# Designing a minibinder for an archaeal glutaredoxin domain

The target is a glutaredoxin domain-containing protein from a Thermoproteota archaeon.

Target sequence: MFLLVRSKEKESLEAIQLVRRKGLEVEILDAGDPSVAPYLVQEIGTAVTPTLVVGNYVLPGLNLIREFLESKISGGG

Starting binder: SEMVFMVKVVLKNLENLIENDKNLSEDLRKAAEKLISILQKILESKDPREKLKEYKKELYEIAKKHFNSSSAYIQKIRRQILELVQQ

Co-folded model of the target and the binder:
Amino acid sequence: MFLLVRSKEKESLEAIQLVRRKGLEVEILDAGDPSVAPYLVQEIGTAVTPTLVVGNYVLPGLNLIREFLESKISGGG
Amino acid sequence: SEMVFMVKVVLKNLENLIENDKNLSEDLRKAAEKLISILQKILESKDPREKLKEYKKELYEIAKKHFNSSSAYIQKIRRQILELVQQ
Repeated sequence: MFLLVRSKEKESLEAIQLVRRKGLEVEILDAGDPSVAPYLVQEIGTAVTPTLVVGNYVLPGLNLIREFLESKISGGG
Repeated sequence: SEMVFMVKVVLKNLENLIENDKNLSEDLRKAAEKLISILQKILESKDPREKLKEYKKELYEIAKKHFNSSSAYIQKIRRQILELVQQ
């Protein structure tokens, strides 16, 4: 599970805070990092941030990320 | 519902694919646009589950036929569509 972000983007910072608040173990990857960006383009195929990748789900944008995490918390208690 | 959420996710990823992939083939672009149209009809329906049922075969055929790429993103979208139609 990883979260693709840009360090200066408010929605990316909000997504980081949201996953941390939920206590999830998430690898945070910066799309602007030269060492990471080529890998993410080939493996993910999108540079849209924030994007949460969980198994088969690619969840672009804070709204879908929040909806997913709130559904998981509701189901998991 | 979880099905409606999956439809929203697939829809957003298809929109992102069209907007951001400079190398998208015309065949795949047309397929993605068709999928977007269908998924929007499902979301706008009074009964999205029945509407999905009407379109299951067409969604399956489009994903199987056109979403065959070495791109990890396109393969993830393909898989999400296939999961959606099996729900």

All structures and mutation effects described here are inferred from computer predictions rather than measured.

## Helices 1 and 4 of the binder

The first mutant is F5->E + Y73->L. Binder F5, in helix 1, rests on target L59, L64, E67 and F68, while Y73, in helix 4, lies against the target's I44–G45–T46 stretch. Predicted binding is far worse than that of the starting design, and no reliable pose emerges. A carboxylate among greasy side chains and beside E67 is a plausible cause.

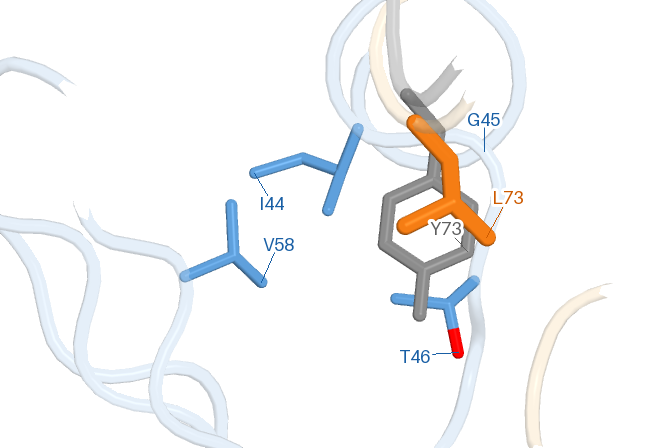
Y73->L laid onto the earlier pose near target I44, G45 and T46, with the old side chain gray, the new one orange and target residues blue. Here and below, any dashes link polar atoms that lie close in one sampled model; the text goes by what most predictions agree on, which may be fewer bonds.

N13->S + Y73->F pairs another change at 73 with one in helix 1, where N13 hydrogen-bonds to the backbone of target V58 and touches V58 and P60. Modelled affinity is much lower, and the binder's placement is uncertain. Serine may be too short to reach that backbone, though Y73 also loses its hydroxyl.

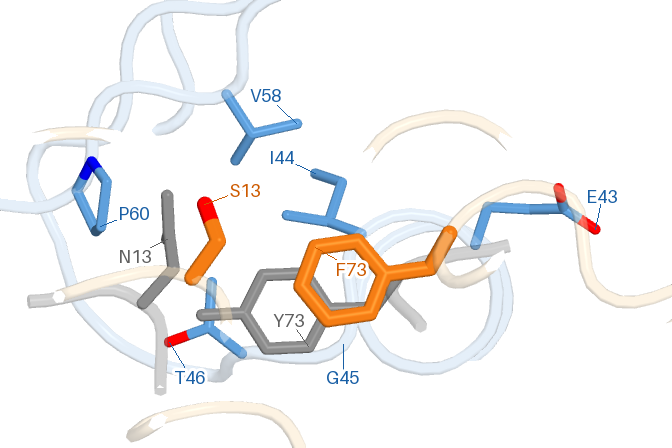
N13->S + Y73->F, with target I44, G45, T46, V58 and P60.

F5->L + Y73->E replaces the rings facing the target's L59 patch and I44 stretch. The binder is predicted to hold the target far less firmly, with no dependable pose. Leucine keeps position 5 hydrophobic, so suspicion falls more on a glutamate near nonpolar I44 and acidic E43.

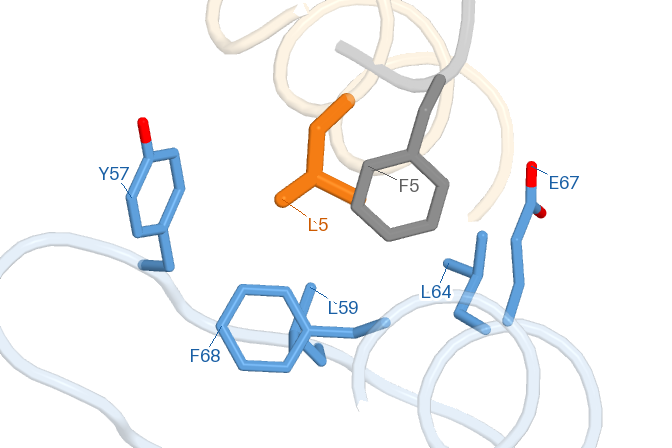
F5->L, with target L59, L64, E67 and F68.

## The target's Y57 strand and L59 patch

Q80->M removes a helix 4 amide that hydrogen-bonds to the backbone of target N56. The computed effect on binding is favorable, and this mutant becomes the current lead. M80 settles against target Y57, although binder A72 loses its contact with E43. Covering an aromatic ring with a flexible, nonpolar chain seems worth more here than the hydrogen bond.

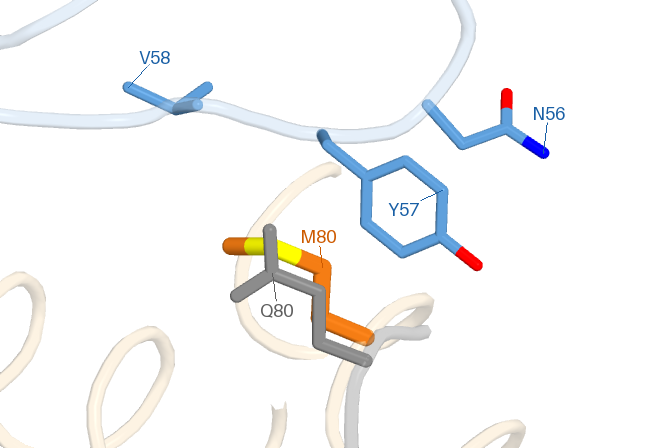
Q80->M, with target N56, Y57 and V58.

In the current lead, F5 touches target L59, E67 and F68, and Y73 touches I44 and G45. If the binder takes on F5->R + Y73->E, its engagement is expected to be severely impaired. No trustworthy pose is found. Arginine could in principle pair with E67, but both mutations put charge on largely nonpolar surface.

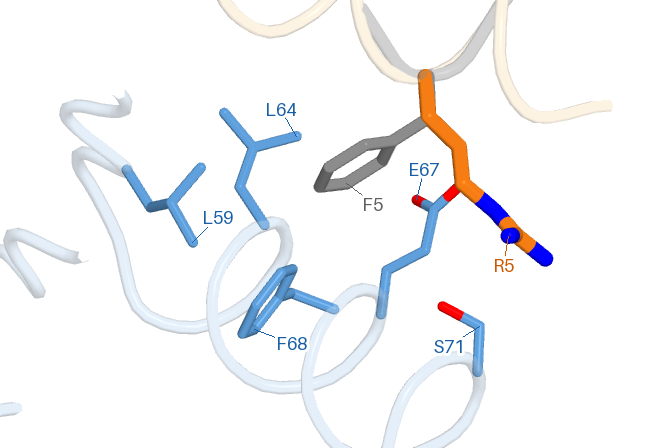
F5->R laid onto the earlier pose, with target L59, L64, E67 and F68.

E2->D + K8->R alters two salt bridges, from binder E2 to target K72 and from binder K8 to target E67. Predicted binding strength is level with the current lead, which stays. Both bridges survive, R8 adds contact with L64, and Y73 reaches V58. Conserving the charges probably conserves the interaction.

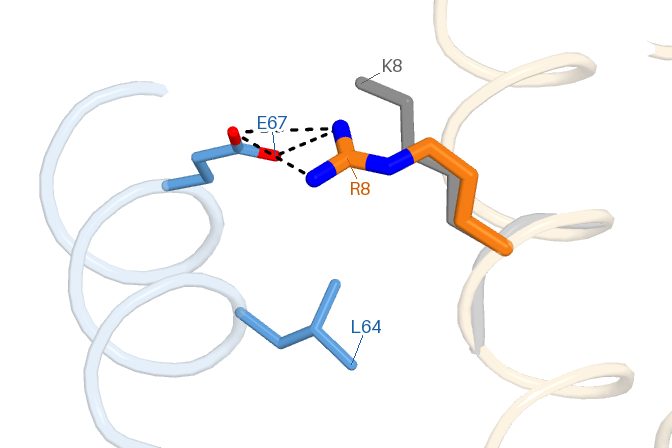
K8->R, with target L64 and E67.

E2->K reverses the charge paired with target K72. Modelled binding is on par with the current lead, so E2 is kept. Binder K2 only grazes target I73, while N20 gains a hydrogen bond to T46 and A72 regains E43. The bridge appears dispensable, unless those gains offset its loss.

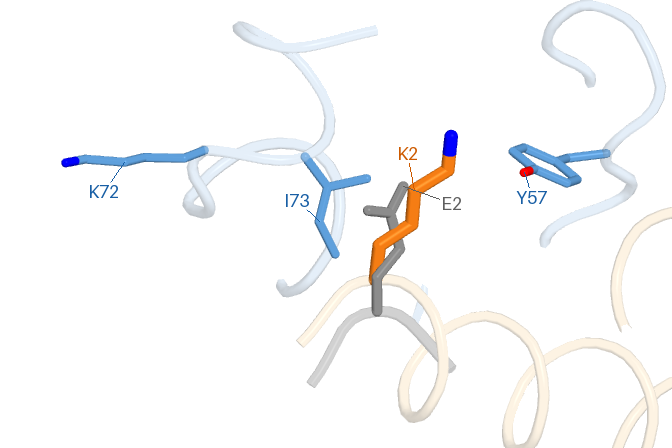
E2->K, with target Y57, K72 and I73.

F5->Y + M6->L changes the ring on target L59, E67 and F68 and its neighbor, which rests on Y57. Predicted affinity is higher, and both mutations enter the current lead. Y5 keeps those contacts, packs against L64 and hydrogen-bonds to its backbone. L6 stays on Y57, and binder Y73 reaches V58. Either the new hydrogen bond or a better fit of leucine could be responsible.

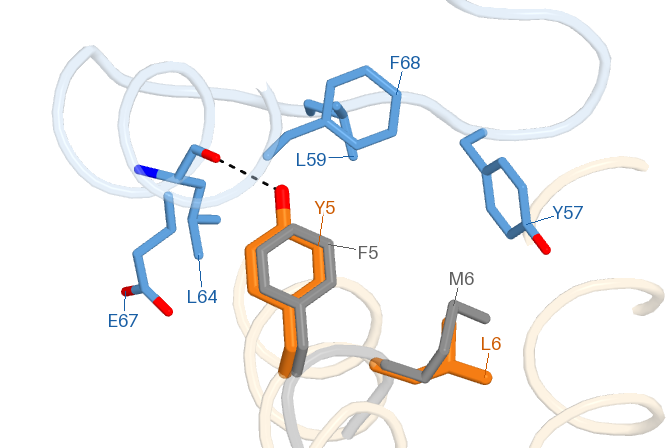
F5->Y + M6->L, with target Y57, L59, L64, E67 and F68.

Y5->F + A72->V removes the hydroxyl bonded to target L64 and enlarges a helix 4 residue that just brushes Q42 and E43. The binder is computed to hold the target about as firmly, and neither mutation is adopted. F5 keeps all four packing partners and V72 meets E43, which might mask a cost of losing the hydrogen bond.

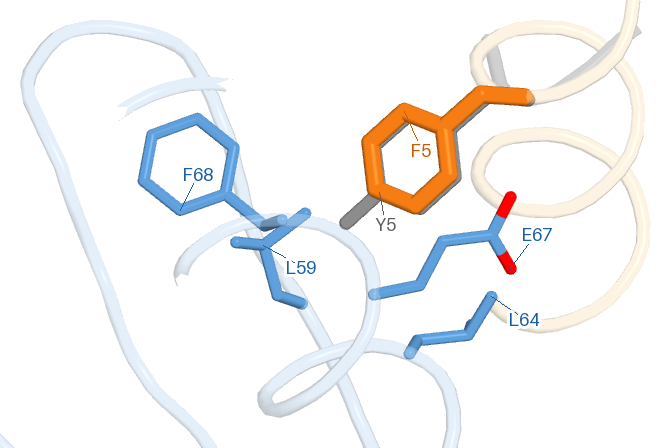
Y5->F, with target L59, L64, E67 and F68.

Y5->F alone tests that bond to the L64 backbone directly. The predicted effect is neutral, and Y5 remains. Phenylalanine covers the same four target residues, so the hydroxyl seems to add little. This points toward M6->L in the earlier gain, although that mutation is never tried by itself.

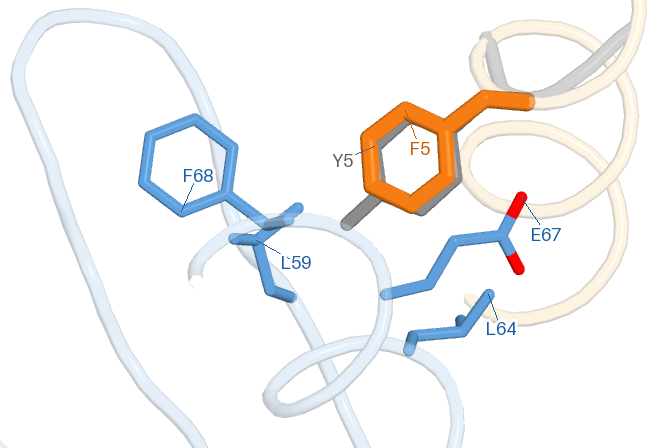
Y5->F, with target L59, L64, E67 and F68.

N16->S + E83->I changes a helix 1 residue lying on target V48 and a helix 4 residue that packs against and hydrogen-bonds to Y57. Engagement is predicted to be greatly impaired, and the pair is dropped. S16 scarcely reaches T46 and V48, while I83 touches N56 and Y57 without the hydrogen bond. Either loss could account for the decline.

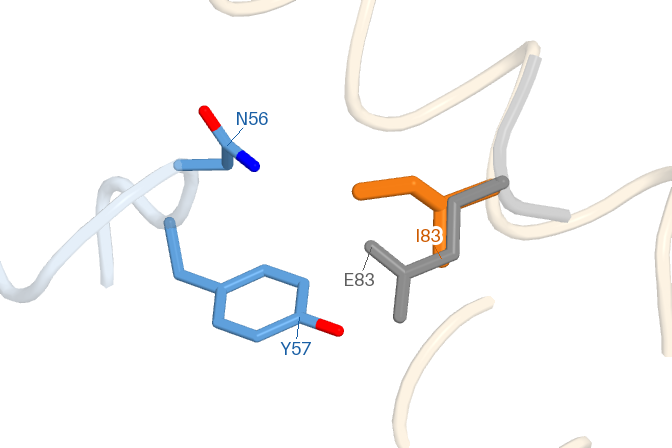
E83->I, with target N56 and Y57.

Y5->V + K76->L removes the ring from the target's L59 patch, along with a helix 4 lysine that hydrogen-bonds to the G55 backbone and touches N56. Computed binding strength is level with the current lead, which is retained. V5 reaches only E67 and F68, L76 rests on N56 and V58, and binder N13 loses its packing on V58 and P60. New contacts from L76, or a bond from N20 to the G45 backbone, may compensate. A ring at position 5 is apparently not essential in this setting.

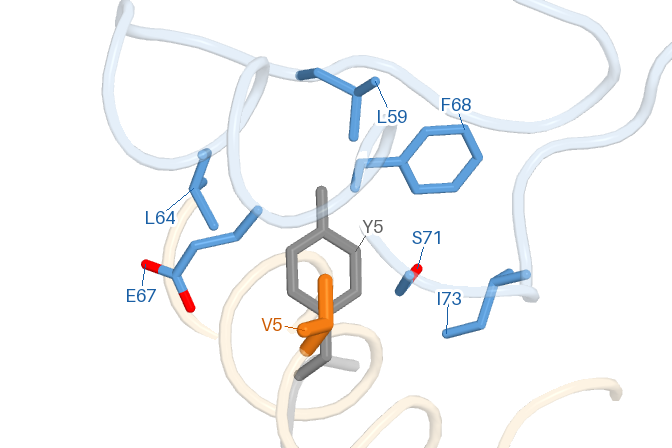
Y5->V, with target L59, L64, E67 and F68.

## The target surface from Q42 to Y57

A72->V, now alone, adds bulk where alanine skims target Q42 and E43. Predicted binding is on par with the current lead, and alanine stays. Valine also makes only glancing contact, and it offers these polar side chains no hydrogen-bonding partner.

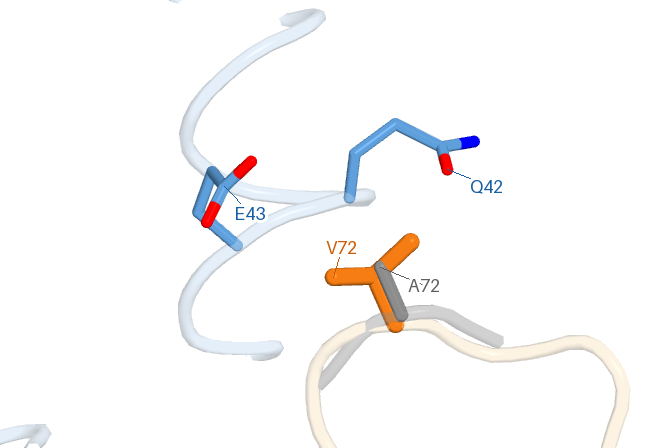
A72->V, with target Q42 and E43.

Y73->L replaces the ring lying on target I44, G45 and V58. Modelled affinity is about the same, so Y73 is kept. L73 touches G45 and forms a backbone-to-backbone hydrogen bond with I44, which binder A72 now also contacts. This tolerance suggests that F5->E drove the first mutant's decline, and N13->S perhaps the second's, although the background has since changed.

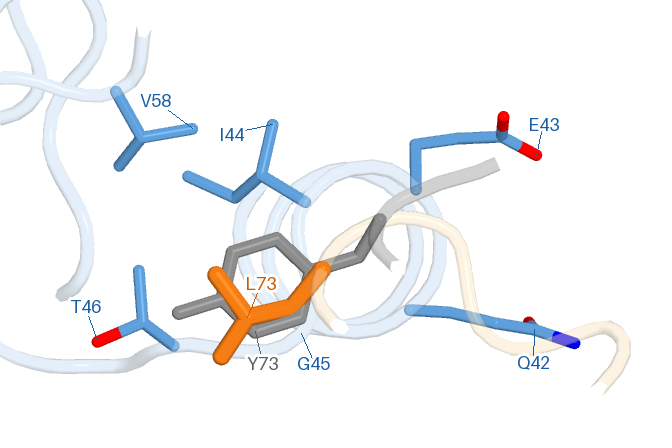
Y73->L, with target I44, G45 and V58.

N20->Y + A72->H enlarges two residues at the fringe of the interface, with N20 barely reaching target T46 and V48, and A72 barely reaching Q42 and E43. The binder is predicted to hold the target more firmly, and this mutant becomes the current lead. Y20 lies against T46 and V48, while H72 packs on Q42 and E43 and hydrogen-bonds to E43. Both rings seem to fill gaps, and histidine supplies the polar partner that valine lacks, but their shares cannot be separated.

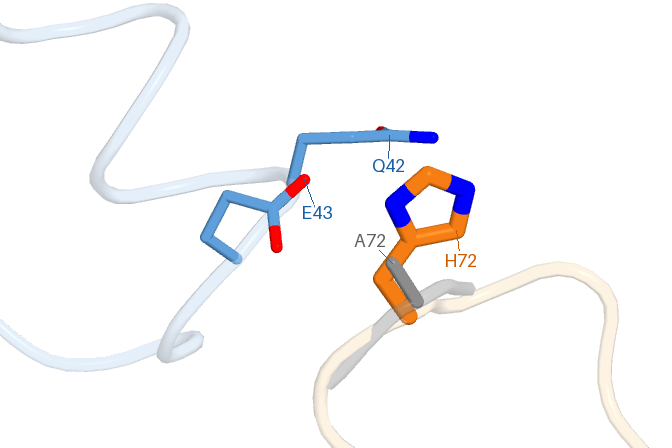
A72->H, with target Q42 and E43.

R79->Y replaces a helix 4 arginine that hydrogen-bonds to target N56. The computed effect is neutral, and R79 stays. Y79 packs against N56 and Y57, but binder E83 loses both its hydrogen bond and its packing with Y57. The gains and losses probably cancel.

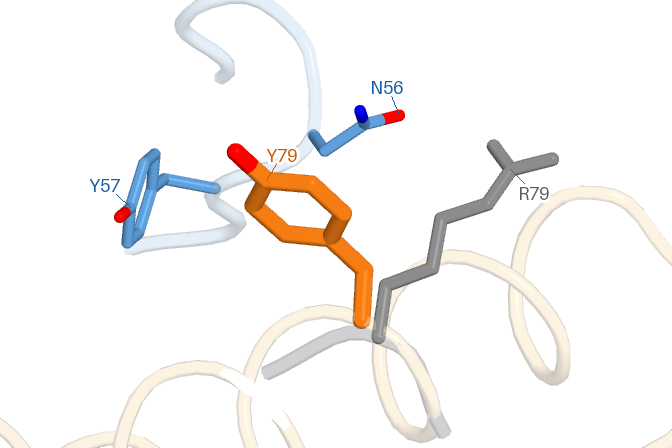
R79->Y, with target N56 and Y57.

## What the target wants from a binder

The best design carries F5->Y + M6->L + N20->Y + A72->H + Q80->M. It has a confidently modelled interface and is predicted to bind far better than the starting design.

Final binder: SEMVYLVKVVLKNLENLIEYDKNLSEDLRKAAEKLISILQKILESKDPREKLKEYKKELYEIAKKHFNSSSHYIQKIRRMILELVQQ

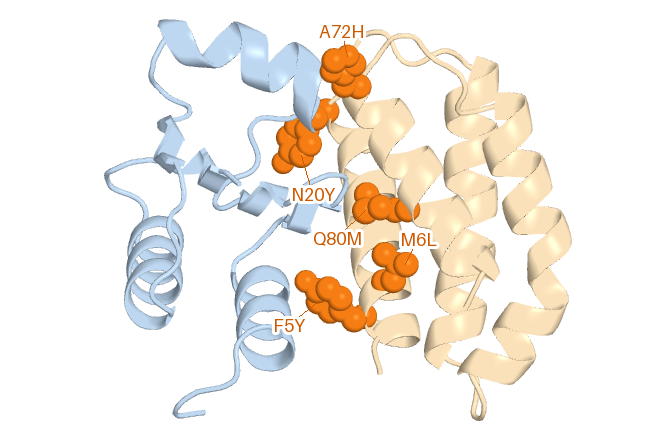
The final complex, with the target pale blue, the binder pale orange and the side chains that differ from the start as orange spheres.

The predictions favor hydrophobic cover for the target's L59, L64 and F68, supplied by tyrosine or phenylalanine at binder position 5, with V9 alongside. Target Y57 suits nonpolar neighbors, with methionine at 80 the best supported and leucine at 6 a likely contributor. At the fringe, the favored pair is tyrosine at 20, over T46 and V48, and histidine at 72, bonding to E43. Position 73 accepts tyrosine or leucine.

Among the polar contacts, the models support keeping N13 on the V58 backbone and a positive charge at 8 opposite E67, while the charge at 2 matters little. The changes to avoid are charged residues at 5 or 73, serine at 13, and serine at 16 with isoleucine at 83. Each of these warnings comes from double mutants, so the blame on any single position remains an inference.